Interviewer: The starting design is an antibody Fv against endoribonuclease L-PSP from Actinomycetes.

Target: MEERIGYSRAVRVDSTLYVSGTATVDTDGKVVGQDTYEQAQYAFEKVDAVLGQAGYTRADAVMVRIYLADGADFEQAMQAYSEAYGAAKPAISVLNVLPFGLPGMLLEVELTAVRDDRGAERA

Starting design: VH: QVQLVQSGAEVKKPGASVKVSCKAFGYIFTFHFMHWVRQAPGQGLEWVGWIMNSEGLTNYAQKFQGRVTMTRDTSISTAYMELSRLRSDDTAVYYCARRKLHDPALEIWGQGTMVTVSS VL: DIQMTQSPSSVSASVGDRVTIACRASESIRNYLNWYQQRPGKAPQLLIYAASYLQSGVPSRFSGSGSGTDFTLTINSLQPEDFATYYCQQTSSYPFTFGGGTKLEIK

Computed backbone of the complex, before any changes:
Amino acid sequence: MEERIGYSRAVRVDSTLYVSGTATVDTDGKVVGQDTYEQAQYAFEKVDAVLGQAGYTRADAVMVRIYLADGADFEQAMQAYSEAYGAAKPAISVLNVLPFGLPGMLLEVELTAVRDDRGAERA
Amino acid sequence: QVQLVQSGAEVKKPGASVKVSCKAFGYIFTFHFMHWVRQAPGQGLEWVGWIMNSEGLTNYAQKFQGRVTMTRDTSISTAYMELSRLRSDDTAVYYCARRKLHDPALEIWGQGTMVTVSS
Amino acid sequence: DIQMTQSPSSVSASVGDRVTIACRASESIRNYLNWYQQRPGKAPQLLIYAASYLQSGVPSRFSGSGSGTDFTLTINSLQPEDFATYYCQQTSSYPFTFGGGTKLEIK
Repeated sequence: MEERIGYSRAVRVDSTLYVSGTATVDTDGKVVGQDTYEQAQYAFEKVDAVLGQAGYTRADAVMVRIYLADGADFEQAMQAYSEAYGAAKPAISVLNVLPFGLPGMLLEVELTAVRDDRGAERA
Repeated sequence: QVQLVQSGAEVKKPGASVKVSCKAFGYIFTFHFMHWVRQAPGQGLEWVGWIMNSEGLTNYAQKFQGRVTMTRDTSISTAYMELSRLRSDDTAVYYCARRKLHDPALEIWGQGTMVTVSS
Repeated sequence: DIQMTQSPSSVSASVGDRVTIACRASESIRNYLNWYQQRPGKAPQLLIYAASYLQSGVPSRFSGSGSGTDFTLTINSLQPEDFATYYCQQTSSYPFTFGGGTKLEIK
């Protein structure tokens, strides 16, 4: 996909890392996870791997955007989010979107991280 | 029920390589990261790195960069760590460990594999 | 690299005692700290994650506290099976470093 349409999994500019929208799709193009909770868990694990490859951790997250398709369970997505990012407490947006182009796909996650932001104020 | 079973002890000469296996049971292997941690005799714990089992992405401690390779075979739920150009100070027990899904804490550990490097 | 310093390196105690073990990070790690127990000849086992949360199956006599740079593991009413070596680990930044360990011995 990245080579075919021309995008990066993540882009670093100075101390800021922009992580592309991350879906719960395996190497065969199949959705991973039976419900919104499992799909969210897997998406957050994929984001964590991308963060780690760039030398970042969840502690460095400053903004998380969650895109929910019709049929997604908001409470399940928030449960998984809270488990993964409750300690980091980044800014968050949760948006309802039109269906993704892959049957059964309920959500996608986008994230921004900053390494020098460990003392950032949290409201 | 959930467990990690590692390959047996290895004795190697300096300059050789070793490949340790870690087979997972009782959970969905591809949902998790596998970490590797080592412990020299009488010493503390040292983080070596991790692999994301689903996609094969890795992260290694700088100290091991260039000498360690982590791989996995998802068809048999098995992770591998290979360490090359062995030195005597690589003598240690090597553990695989599965981390929690929402926190990098290492919740399930293999029994350990003793690797001895001696001339 | 973030250095993790544990103190004391060893402690002798009796069954029923209250024991505290300290761990200090060389820079703030907020609450990204885990505690492990390693019994002789065994693999480590997770006790505490995120500084203060008990891992499932861990007895309530174990507790963790602290944030930033200074952390404490407390064992209330020490039991025979608690004689082990205890390690802290930070997961705030790579590499994920461990403390040097605290050996808890029976008096």

How does it sit?

Designer: Numbering sequentially along each chain, the heavy loops cover the target helix carrying E45, D48 and A49, while the light loops meet target T57, A59 and A87. All structures and binding effects here are computed, so treat them as plausible estimates rather than measurements.

Interviewer: Light Y94, in CDR-L3, rests against target G52, G55 and T57. What does Y94A do?

Designer: It is predicted to be strongly deleterious, leaving no reliable pose. Glycines expose backbone that a flat ring can cover, and alanine is probably too small for that.

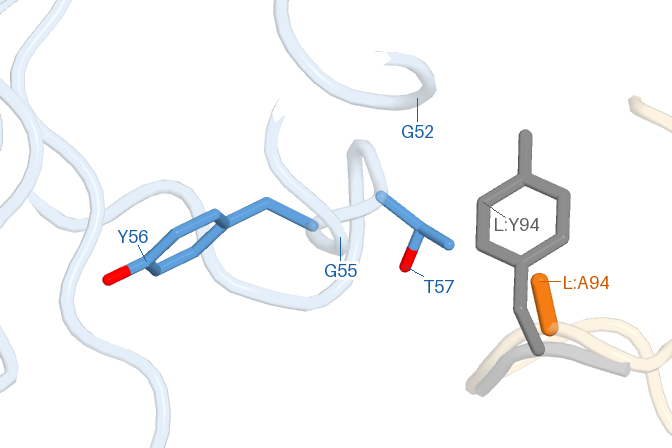
Light Y94A near target G52, G55 and T57, with the old side chain gray, the new one orange and target residues blue. Here and below, any dashes link polar atoms that lie close in one sampled model; the text follows the consensus of the predictions, so the two can differ.

Interviewer: Heavy F33, in CDR-H1, lies against target E45, D48 and A49. How about F33K?

Designer: That replacement is predicted to be damaging. Lysine keeps those neighbors and forms salt bridges with both acids, but these apparently cannot make up for the ring's broad packing surface.

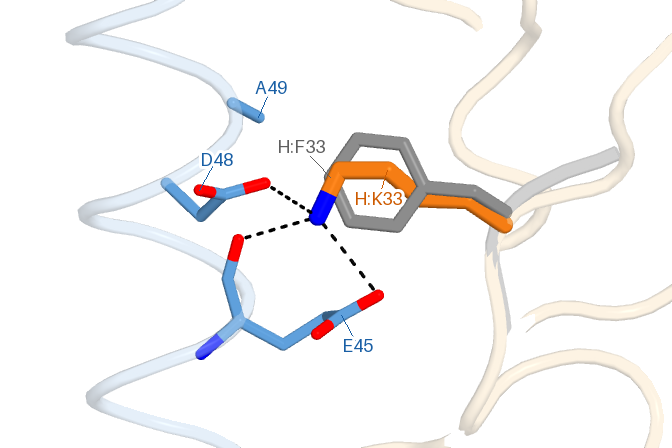
Heavy F33K beside target E45, D48 and A49.

Interviewer: Heavy E55, in CDR-H2, forms salt bridges with target R9 and K46. And E55R?

Designer: The charge reversal is predicted to be severely damaging. The mutant has no dependable placement, plausibly because arginine repels both former partners.

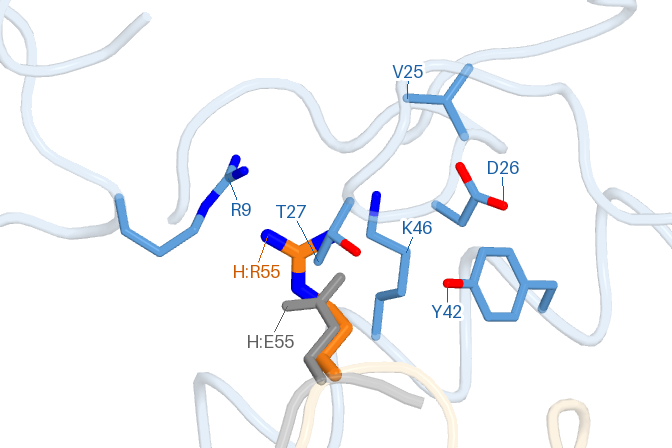
Heavy E55R with target R9, Y42 and K46.

Interviewer: Heavy R99, in CDR-H3, pairs with target E45 and D48, close to the similarly charged target R58. What happens with R99I?

Designer: Isoleucine is predicted to be highly deleterious. The docking becomes uncertain, probably because both acids lose their countercharge.

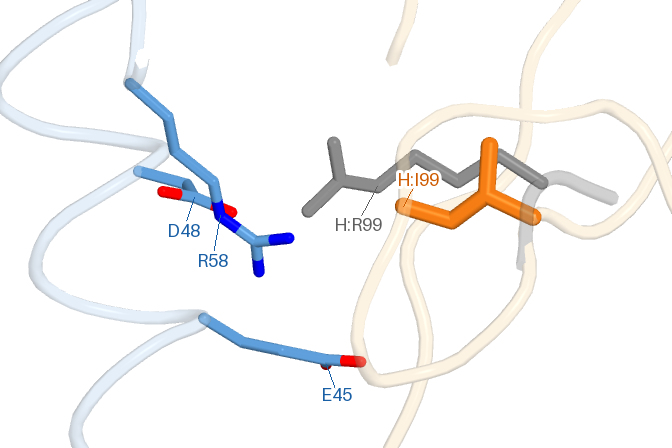
Heavy R99I with target E45, D48 and R58.

Interviewer: Light N31, in CDR-L1, only grazes target A87. What about N31S?

Designer: It is predicted to be neutral. Serine makes no lasting contact, and there seems little to lose here. The starting sequence remains the working design, the best so far, against which each mutant is judged.

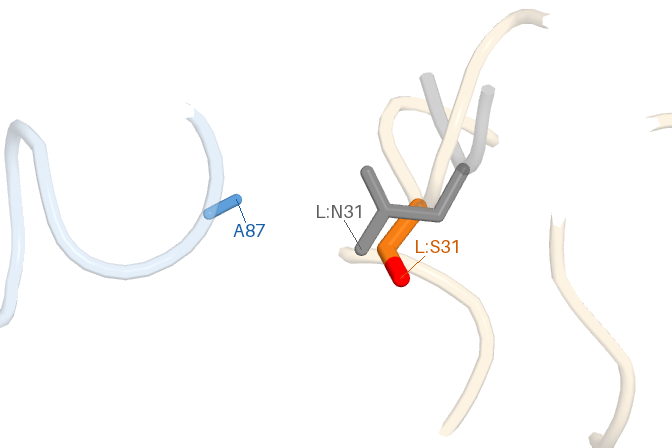
Light N31S near target A87.

Interviewer: Back at light Y94, over target G52, G55 and T57, what does Y94E do?

Designer: This mutant is predicted to be very damaging, and its position on the target is unresolved. Glutamate likely puts an unpaired charge where the ring lay.

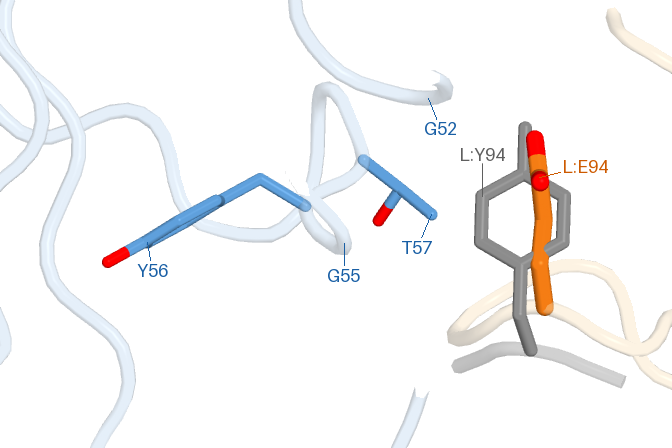
Light Y94E with target G52, G55 and T57.

Interviewer: Heavy W50, in CDR-H2, covers target A49 and G52. How does W50V fare?

Designer: Valine is predicted to be strongly deleterious. No trustworthy pose emerges, suggesting that reaching these small helix residues takes a large side chain.

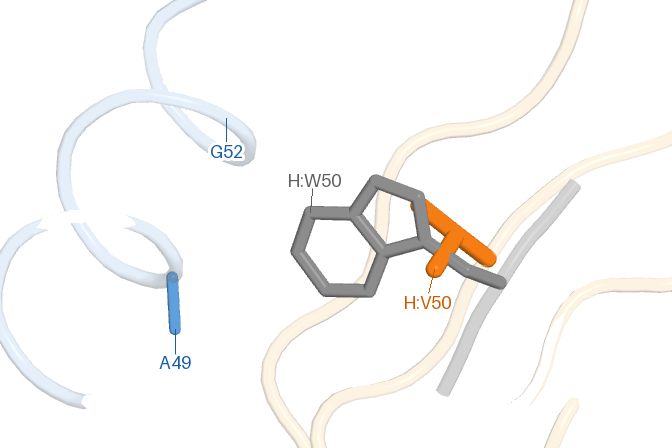
Heavy W50V beside target A49 and G52.

Interviewer: And heavy R99H, replacing the arginine that bridges target E45 and D48?

Designer: It is predicted to be deleterious. Histidine hydrogen-bonds to target E45 but forms neither salt bridge. Being polar yet mostly uncharged, it probably does only part of the job.

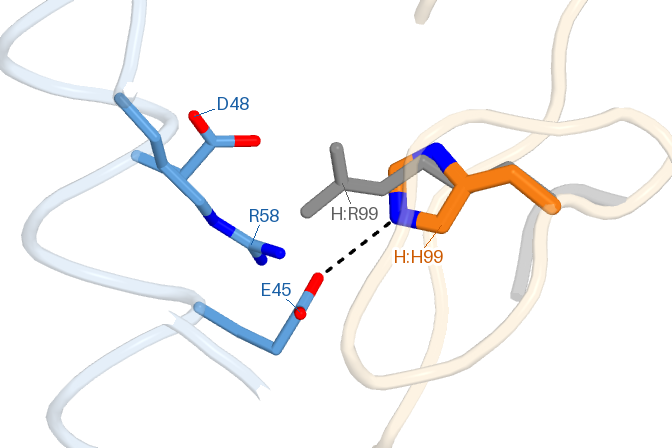
Heavy R99H with target E45, D48 and R58.

Interviewer: What about light Y94R, where tyrosine meets target G52, G55 and T57?

Designer: Arginine is predicted to be severely damaging, with no convincing placement. Small, acidic and basic replacements all fare badly, so the ring itself seems to matter.

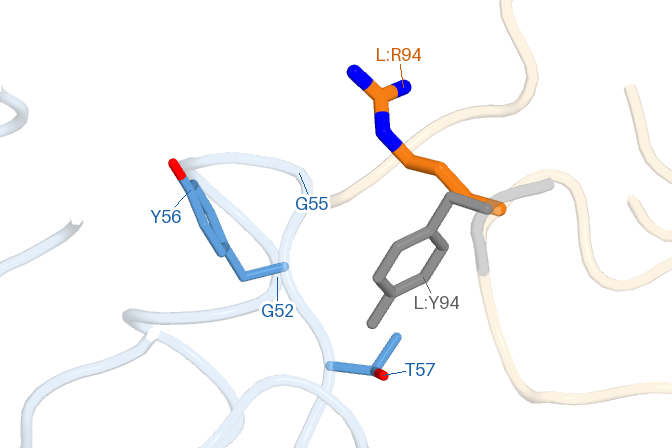
Light Y94R laid onto the earlier design's pose, with target G52, G55 and T57.

Interviewer: Light R30, in CDR-L1, touches target A59 and hydrogen-bonds to its backbone, near the positive target R122. What does R30Y change?

Designer: It is predicted to be tolerated, without clear gain, and is not kept. Tyrosine touches target A59 and R118, bonding to the latter's backbone. Hydrogen bonds from heavy S54 to target Y42 and light Y32 to target A88 disappear, perhaps offsetting any relief from repulsion.

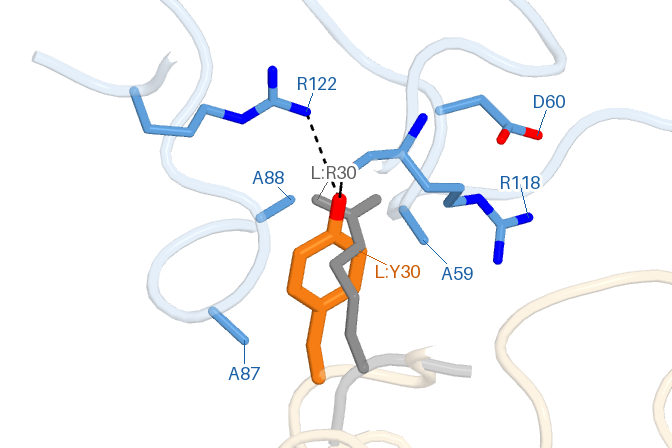
Light R30Y with target A59, R118 and R122.

Interviewer: How about heavy R99K, again opposite target E45 and D48?

Designer: Lysine is predicted to be neutral, so arginine stays. The mutant retains the salt bridge to target E45. Alongside isoleucine and histidine, that points to positive charge as the main requirement.

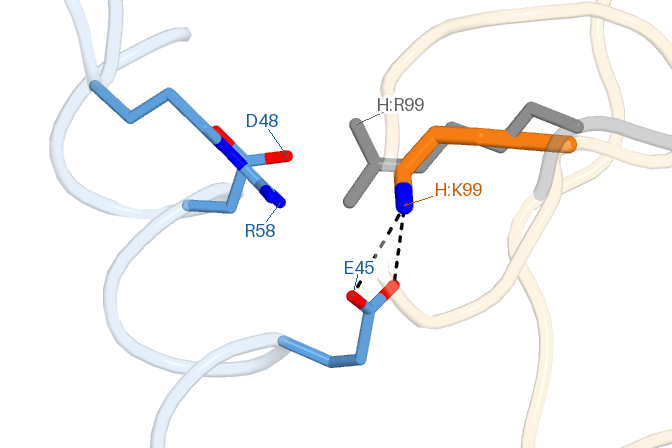
Heavy R99K with target E45, D48 and R58.

Interviewer: Heavy H102, in CDR-H3, touches target E83 and hydrogen-bonds to its backbone, while its own backbone bonds to target R58. What does H102L do?

Designer: The replacement is predicted to be strongly beneficial and enters the working design. Leucine nestles among target Q41, F44, A80, E83 and A84, with backbone hydrogen bonds to target E45 and R58. Heavy L101 also reaches target Q41, though light F96 leaves target T57. Leucine probably fills this partly hydrophobic space between helices better than polar histidine.

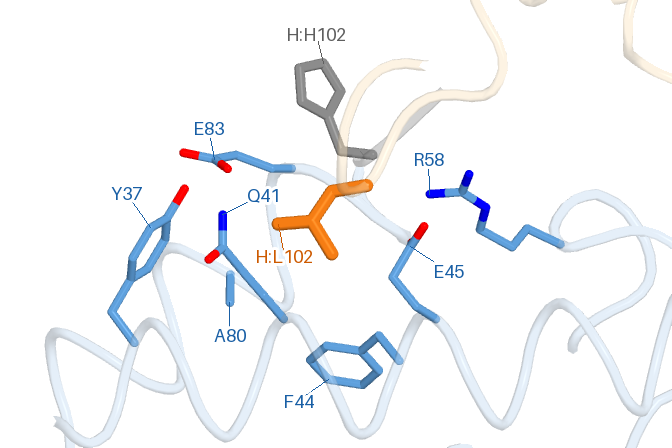
Heavy H102L among target Q41, F44, A80 and E83.

Interviewer: In that design, heavy F31, in CDR-H1, leans on target V32. What about F31K?

Designer: It is predicted to be advantageous and is carried forward. Lysine only brushes target Q41 and E45. Among other shifts, heavy E55 trades its salt bridge with target R9 for a hydrogen bond to target Y42. Lysine may suit an exposed spot near acids, but the contacts do not clearly explain the gain.

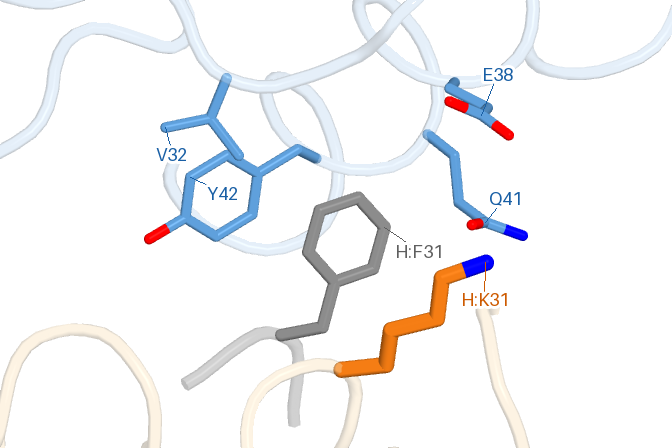
Heavy F31K near target V32, E38 and Q41.

Interviewer: Heavy M52, in CDR-H2, now lies against target E45 and K46. How does M52F fare?

Designer: Phenylalanine is predicted to be beneficial and joins the working design. It keeps both contacts and adds target A49, plausibly covering the helix more fully. Nearby, heavy K31 settles against target V32, and heavy E55 regains target R9 while losing its bonds to target Y42 and K46.

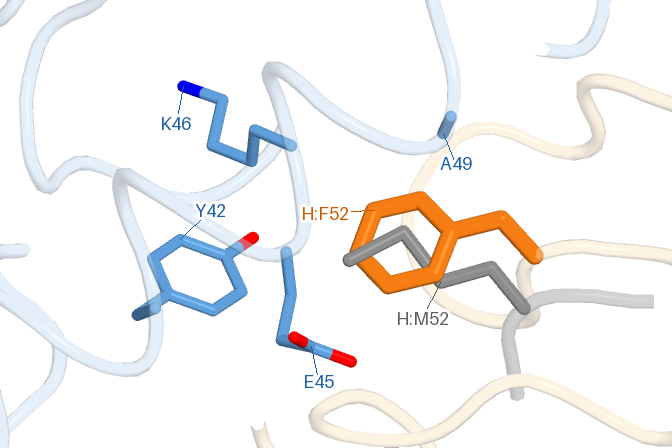
Heavy M52F beside target E45, K46 and A49.

Interviewer: Which design is best overall?

Designer: The one combining heavy H102L, F31K and M52F, which together are predicted to be strongly advantageous over the start, with a confidently modelled interface.

Final design: VH: QVQLVQSGAEVKKPGASVKVSCKAFGYIFTKHFMHWVRQAPGQGLEWVGWIFNSEGLTNYAQKFQGRVTMTRDTSISTAYMELSRLRSDDTAVYYCARRKLLDPALEIWGQGTMVTVSS VL: DIQMTQSPSSVSASVGDRVTIACRASESIRNYLNWYQQRPGKAPQLLIYAASYLQSGVPSRFSGSGSGTDFTLTINSLQPEDFATYYCQQTSSYPFTFGGGTKLEIK

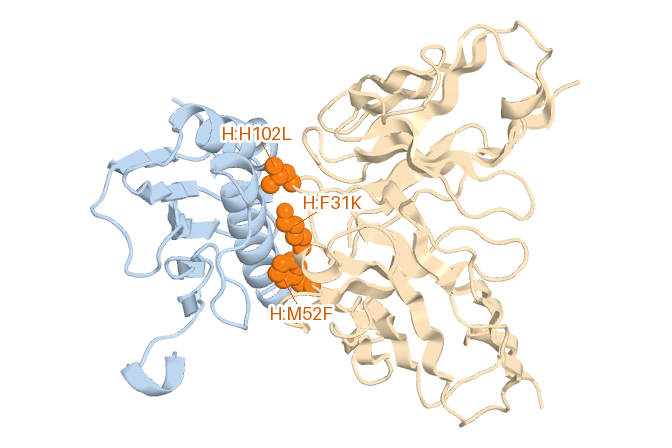
The final complex, with the target pale blue, the binder pale orange and side chains differing from the start as orange spheres.

Interviewer: What does this target want from a binder?

Designer: The predictions favor aromatic rings at heavy 33, 50 and 52 along the target helix from E45 to G52, and tyrosine at light 94 over the adjoining loop. They favor leucine at heavy 102 beside target F44, a positive charge at heavy 99 facing target E45, and an acid at heavy 55 near target R9 and K46. Lysine is preferred to phenylalanine at heavy 31, while light 30 and 31 appear more forgiving. They argue against shrinking heavy W50 or light Y94, swapping heavy F33 or light Y94 for charged residues, removing the charge at heavy 99, or reversing it at heavy 55.